# Designing a minibinder against a putative bacterial gamma-glutamylcyclotransferase

Target sequence: MTDRLFVYGSLAPGRPNAHVLAEVPGTWEAATVRGALRQQGWGAAIGYPGIVVDEGGDEVAGFVFSSDELGAHWAHLDQFEGEGYVRMLVPAKLETGAIVQAYIYALSGNDLSQNPSGGG

Starting binder sequence: NKRDKRILRILTIIFKILQALLRRLNRRYQREGGNSKIIKAMIITTDAIRSITFLLMLEVEKRIKKNQ

This is the structural model for those sequences.
Amino acid sequence: MTDRLFVYGSLAPGRPNAHVLAEVPGTWEAATVRGALRQQGWGAAIGYPGIVVDEGGDEVAGFVFSSDELGAHWAHLDQFEGEGYVRMLVPAKLETGAIVQAYIYALSGNDLSQNPSGGG
Amino acid sequence: NKRDKRILRILTIIFKILQALLRRLNRRYQREGGNSKIIKAMIITTDAIRSITFLLMLEVEKRIKKNQ
């Protein structure tokens, strides 16, 4: 089964944590997801803010990683991102204009309620 | 083997400690206005160690799978 992950932070190719996905065979496509970046989450101070998904928000640029083997790695990815993030399905728009469903790691509600400098 | 499984367990504990520290440092960084150079340096260092720890965990898991 092919699963998809939208990557907008340090997991992307050429970025500090790209090694987390390096062993997983798959394909990368440029894409966008609607939402807002917030200076929250474990990577915010190092230039990788977290997203709050918002269908009425701006397009956030990133990549869709597609792989038949992501199912074997969700536990590793969940562990790496940690409790500040929730993995959820969202529509992602590919460069072709096509809409696909992809998982994303988005900021959890607890962090948002404690740090109102960013919005939902 | 048993040695690799023990190493993986130890690395996982270290990783979880580093994740908790990273989360606390980020919260403190935001509470202090997002300006502290010292807290930012601690975040960068903690993340680097966490990332290396995770890489080592992935490597040890591969060795365990090879021995199945």

All structures and binding changes described here are computational predictions, and none has been confirmed by experiment.

Candidate 1. The swap N67Q leaves predicted binding about the same. This position, near the end of the binder's second helix, makes no steady target contact with either amide side chain. Elsewhere, binder S51 loses a hydrogen bond to target H19, at no evident cost. The starting design remains the incumbent, the best design so far and the one to which each new swap is applied.

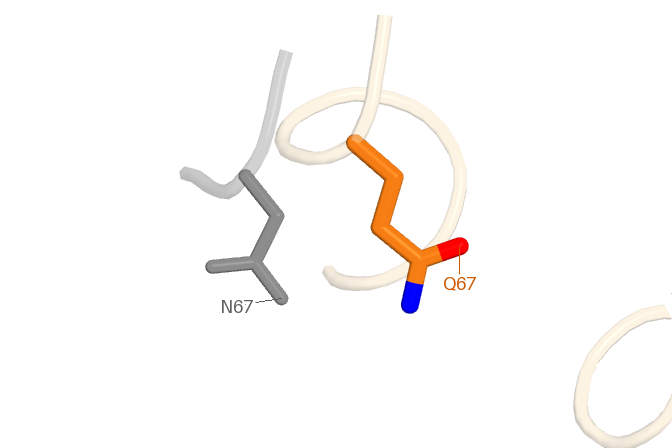
N67Q, with no target residue near enough to draw; close-ups show the old side chain in gray, the new one in orange and target residues in blue. Throughout, dashed lines are the polar contacts of just the one model drawn; the text counts only contacts that most of the models share.

Candidate 2. F54A brings a large predicted loss and is discarded. In the incumbent, F54 on the second helix packs against target V20, H76, Q79 and F80. With alanine, the binder cannot be placed confidently on the target. A methyl group probably leaves too much of this largely hydrophobic patch uncovered.

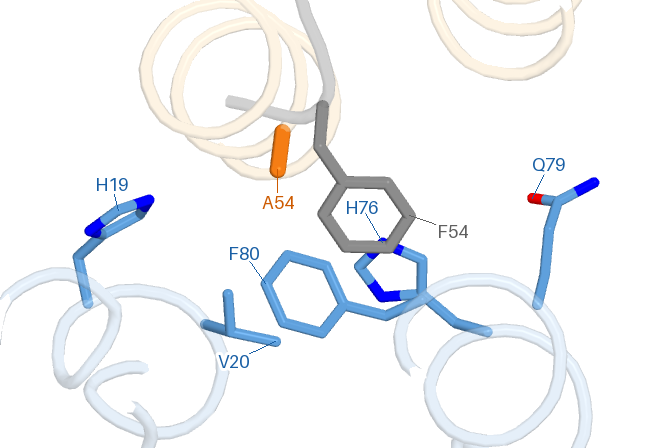
F54A beside target H19, V20, H76, Q79 and F80.

Candidate 3. D47G+R50A+L55K is expected to be a much weaker binder and is dropped. Along the incumbent's second helix, D47 rests on target W42 and L55 on target H19, while R50 packs against target W42 and F80 and hydrogen-bonds to the F80 backbone. The candidate has no reliable pose. Losing the arginine's contacts or placing glycine in a helix could each be costly, but the three swaps cannot be separated.

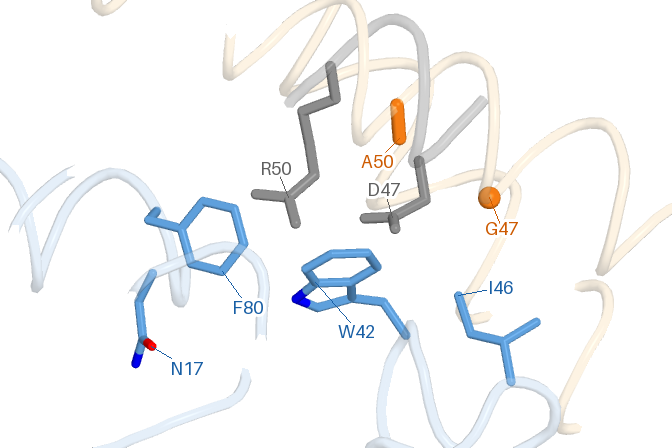
R50A and D47G with target N17, W42, I46 and F80.

Candidate 4. N26W is superior by the score and becomes the incumbent. On the first helix, N26 packs on target W42 and hydrogen-bonds to its backbone. Tryptophan gives up that bond but spreads across target Q40, G41, W42, A44 and A45. Its broad ring plausibly suits a stretch where small residues leave room to approach. Binder R23 now packs on target W42 too. The predicted gain comes despite other losses, including the salt bridge from R23 to target E83 and the hydrogen bond from binder Q19 to the target F80 backbone.

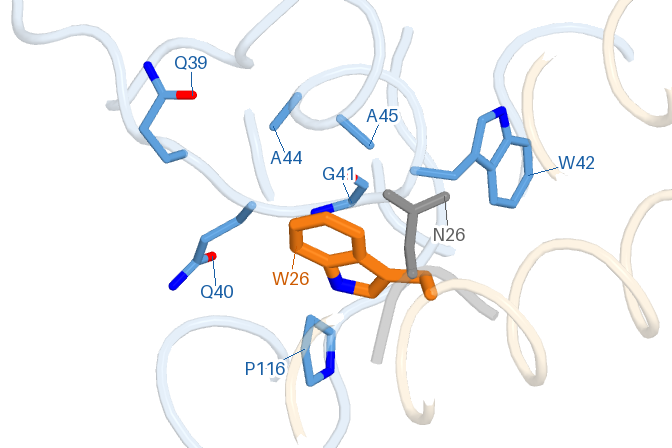
N26W against target Q39, Q40, G41, W42, A44, A45 and P116.

Candidate 5. With Q30L the predicted loss is large, and the incumbent stays. Q30 on the first helix has no steady target contact, yet the leucine version yields no confident complex. The contacts do not explain this result.

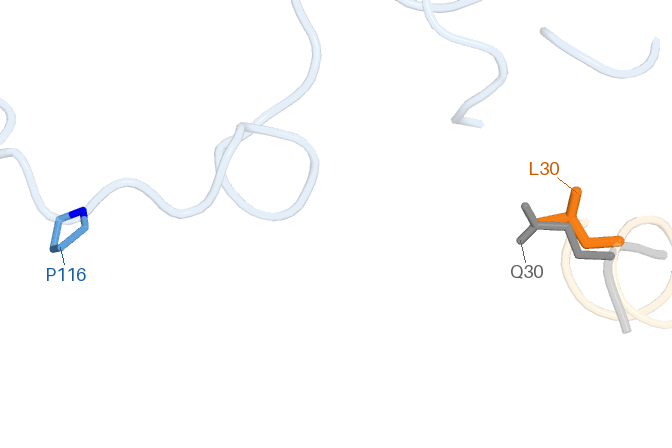
Q30L near target P116.

Candidate 6. F54L+E59S is far inferior by the score and is set aside. Binder E59 lies close to target E23, so serine would remove a pairing of like charges. Leucine, however, replaces the ring that covers target V20, H76, Q79 and F80, and no dependable pose emerges. Together with F54A, this suggests that position 54 needs an aromatic side chain, although E59S may contribute.

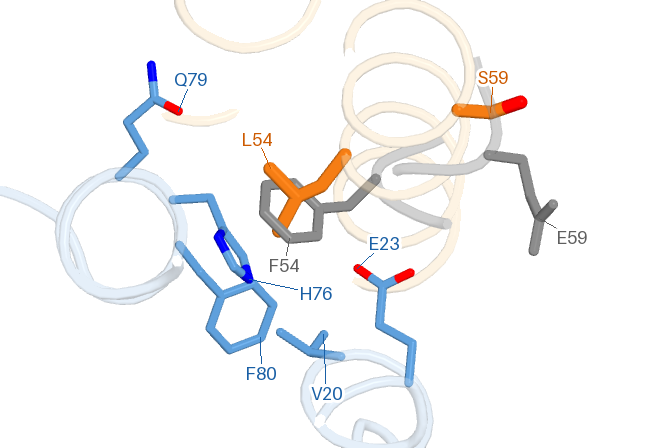
F54L and E59S with target V20, E23, H76, Q79 and F80.

Candidate 7. D47N makes no appreciable difference to the score and is not adopted. In the incumbent, D47 hydrogen-bonds to target W42. Asparagine packs against that residue instead, while binder R23 loses its own packing there. The negative charge at position 47 appears dispensable when a polar side chain of similar size takes its place.

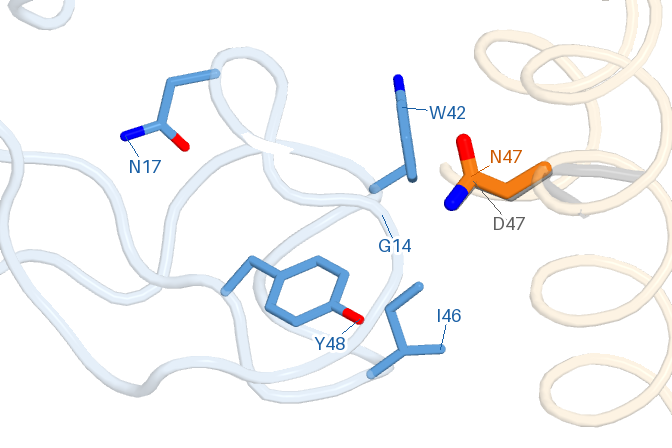
D47N among target G14, N17, W42, I46 and Y48.

Candidate 8. W26Q+R50H+E59K gives a predicted loss and is not kept. Q26 touches target W42 and A44 and hydrogen-bonds to the A45 backbone, but gives up the tryptophan's packing on Q40 and G41. H50 packs on target W42 and F80 without the arginine's bond to the F80 backbone. K59 removes the like charge near target E23 but finds no steady partner. Binder Q19 and Q30 gain hydrogen bonds to the target backbone, which apparently do not compensate. The changes at 26 and 50 are both plausible causes.

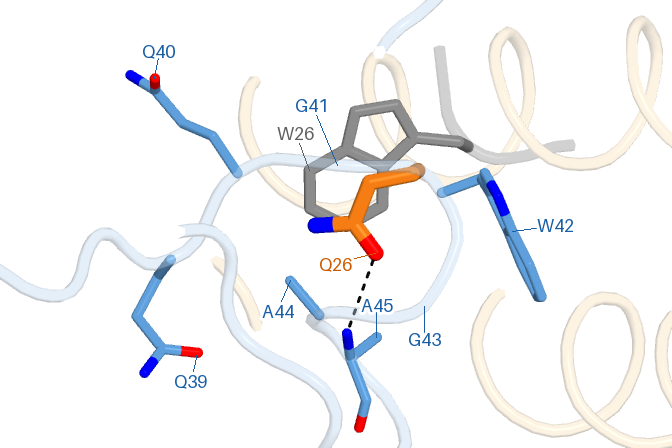
W26Q beside the target stretch from Q39 to A45.

Candidate 9. Q19N+L22E is expected to be a far weaker binder, so the incumbent stands. On the first helix, Q19 only grazes target W42, Q79, F80 and G82, whereas L22 packs on W42. The candidate cannot be positioned with confidence. Replacing a hydrophobic contact with a carboxylate, which is costly to bury, seems the likelier problem, though neither swap is tested alone.

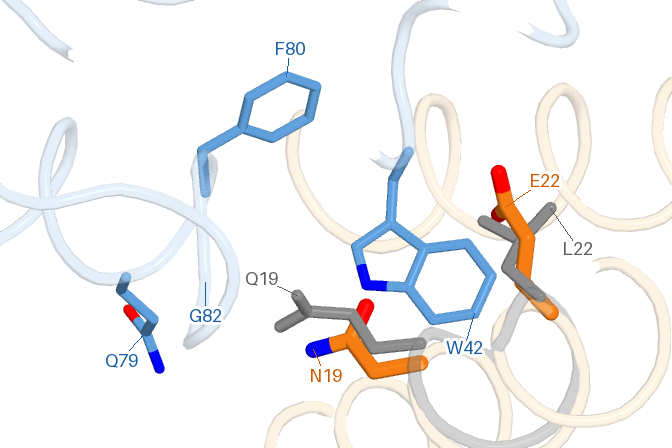
Q19N and L22E with target W42, Q79, F80 and G82.

Candidate 10. E61S is inferior by the score and is rejected. Late in the second helix, E61 both packs on target H76 and hydrogen-bonds to it. Serine keeps no steady contact. It can form hydrogen bonds, but is probably too short to reach this histidine.

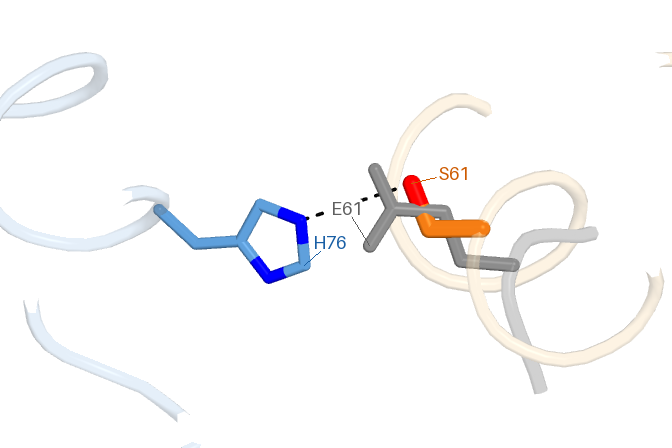
E61S next to target H76.

Candidate 11. A large predicted loss follows D47A+R50F+E61L, and none of these swaps is retained. In the incumbent, D47 hydrogen-bonds to target W42, R50 to the target F80 backbone and E61 to target H76. The nonpolar replacements cannot make these side-chain bonds, and the pose becomes uncertain. Added hydrophobicity seems a poor substitute here, though each swap's share is unknown.

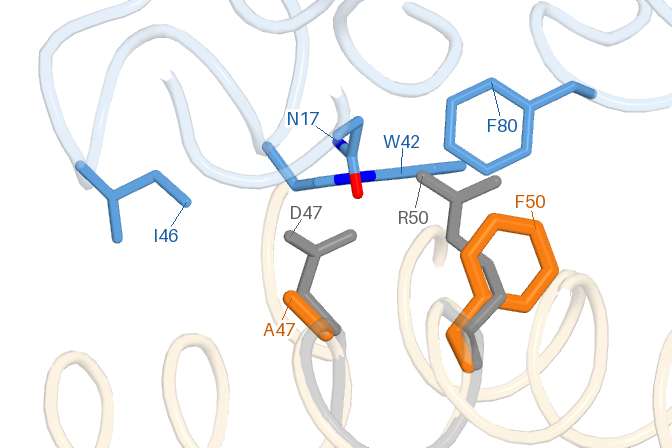
R50F and D47A, laid onto the earlier design's pose, with target N17, W42, I46 and F80.

Candidate 12. I44L+F54Y is expected to be a stronger binder and takes over as incumbent. L44 packs on target I46, as isoleucine does. Y54 keeps the ring against target V20, H76 and F80, loses the packing on Q79, and adds a hydrogen bond to the H76 backbone. Binder S51 also begins to pack on target F80. The tyrosine hydroxyl offers an attractive explanation, adding a polar anchor while preserving aromatic coverage, but the predicted gain belongs to the pair.

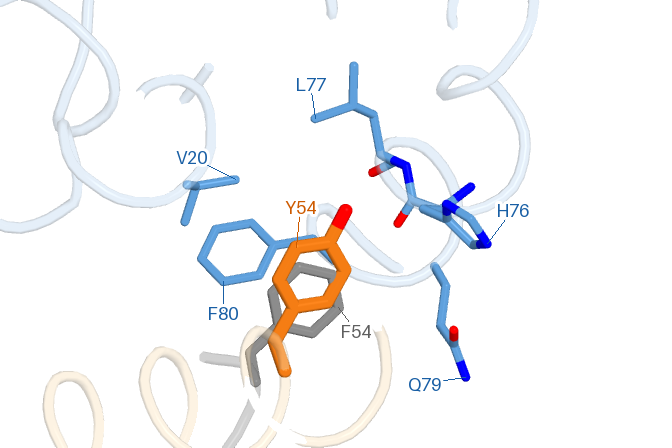
F54Y with target V20, H76, L77, Q79 and F80.

Candidate 13. W26Q+D47N+Y54F is expected to be a weaker binder and is not carried forward. Q26 hydrogen-bonds to the target A45 backbone, but its packing shrinks to G41 and W42. F54 regains target Q79 and loses the bond to the H76 backbone. N47 trades hydrogen bonds to target N17 and W42 for packing on W42 and I46. Since D47N alone is neutral in candidate 7, the changes at 26 and 54 are the likelier causes.

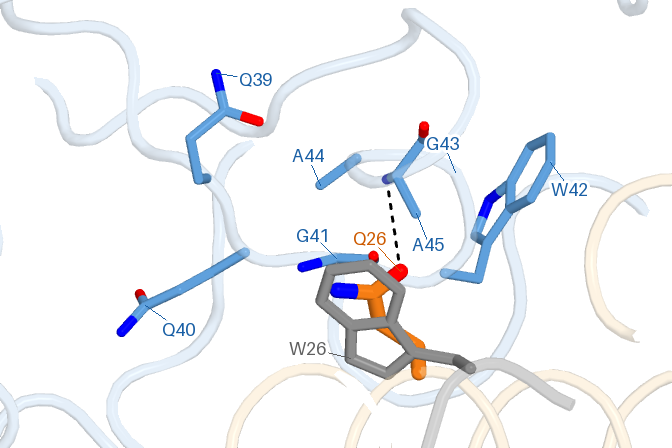
W26Q with target Q39, Q40, G41, W42, G43, A44 and A45.

Candidate 14. R50K is far inferior by the score, leaving the incumbent in place. R50 packs on target F80 and hydrogen-bonds to its backbone, while the lysine version has no trustworthy pose. Positive charge alone thus appears insufficient. Arginine's reach and flat guanidinium group probably matter, which fits the predicted losses of the combinations with alanine, histidine or phenylalanine here.

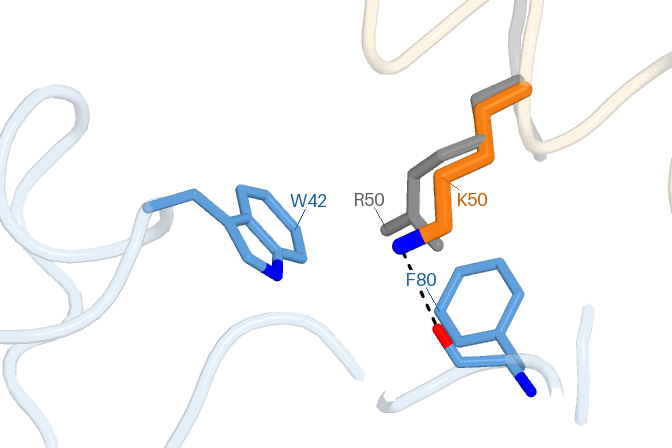
R50K beside target W42 and F80.

Candidate 15. L55V delivers a predicted gain and is the new incumbent. L55 on the second helix packs against target H19, whereas the shorter valine only brushes it. The smaller side chain may let the helix settle more comfortably, but no new contact accounts for the improvement.

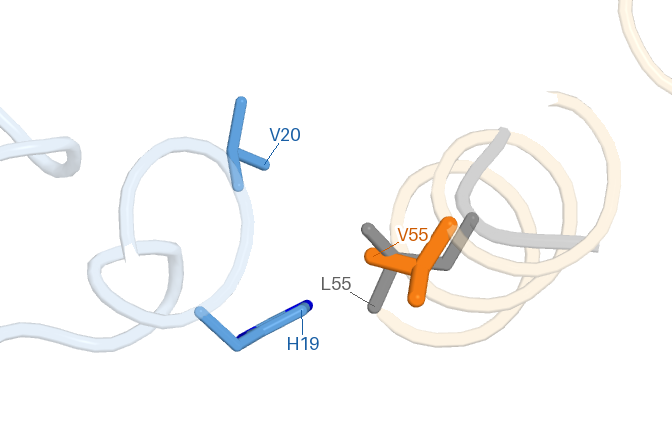
L55V near target H19 and V20.

Candidate 16. Q30L+L44I+L56Q produces a large predicted loss and is discarded. Neither Q30 nor L56 contacts the target steadily, and L44 packs on target I46. No confident pose is found. Isoleucine at 44 is tolerated in earlier designs, so suspicion falls on Q30L, which causes a similar loss alone. L56Q could also play a part.

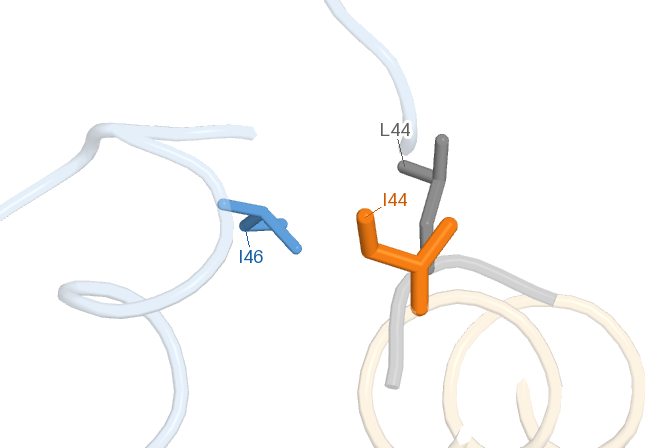
L44I next to target I46.

Candidate 17. Q19H is about level with the incumbent by the score and is not adopted. Binder Q19 lightly touches target W42, Q79, F80 and G82, while histidine packs on W42. This ring-to-ring contact brings no clear predicted benefit by itself.

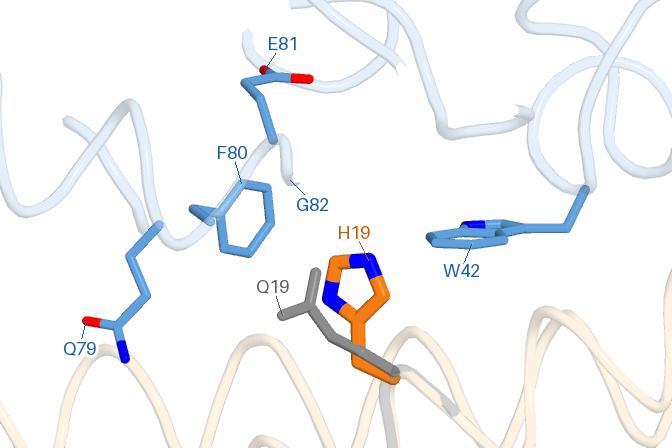
Q19H with target W42, Q79, F80, E81 and G82.

Candidate 18. Q19H+I43A+D47N is expected to be a much stronger binder and becomes the incumbent. Binder H19 again packs on target W42. Position 43 moves from packing on target W42 to packing on A45. N47 keeps the hydrogen bond to target N17, gives up the one to W42 and packs on I46. Meanwhile, binder R23 packs on target E83, hydrogen-bonds to its backbone and forms a salt bridge with target D111. Binder K40 loses contact with target A45 and I46, and binder S51 loses its bond to target N17. Q19H and D47N are each neutral alone, the latter in an earlier design, so the smaller residue at 43 may permit a better fit, or the swaps may cooperate. I43A is never tested separately.

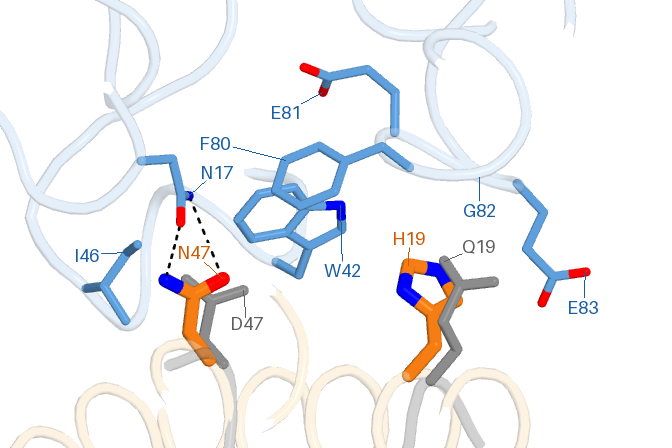
D47N and Q19H with target N17, W42, I46, F80, E81, G82 and E83.

Candidate 18 is the best design overall. It carries Q19H+N26W+I43A+I44L+D47N+F54Y+L55V, has a confidently modelled interface, and is expected to be a much stronger binder than the starting design.

Final binder sequence: NKRDKRILRILTIIFKILHALLRRLWRRYQREGGNSKIIKAMALTTNAIRSITYVLMLEVEKRIKKNQ

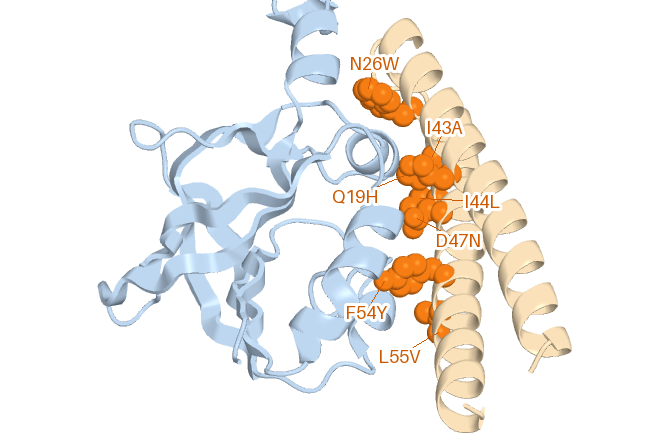
The final complex, with the target in pale blue, the binder in pale orange and side chains that differ from the start as orange spheres.

For this target, the predictions favor an aromatic side chain at each of two sites: tryptophan at binder position 26, over the target stretch from Q40 to A45, and a ring at 54, against target V20, H76 and F80. Tyrosine at 54, introduced with leucine at 44, also bonds to the target backbone at H76 and L77 in the final model. Between these sites, the predictions favor arginine at 50, engaging target W42 and F80. A long polar residue at 61, here glutamate, reaches target H76, and valine is preferred to leucine at 55.

The best model also has binder H19 and L22 on target W42, a small A43 on target A45, and N47 bonded to target N17, though the evidence for these comes from combined swaps. Basic binder residues meet the target's acidic ones: R23 pairs with E83 and D111, R27 with D111, and K62 with E23.

The predictions argue against replacing R50, even with lysine, removing the ring at 54, shortening E61 to serine, or placing leucine at 30. Less directly, they discourage glutamine at 26, an acidic residue at 22, and making positions 47, 50 and 61 nonpolar together.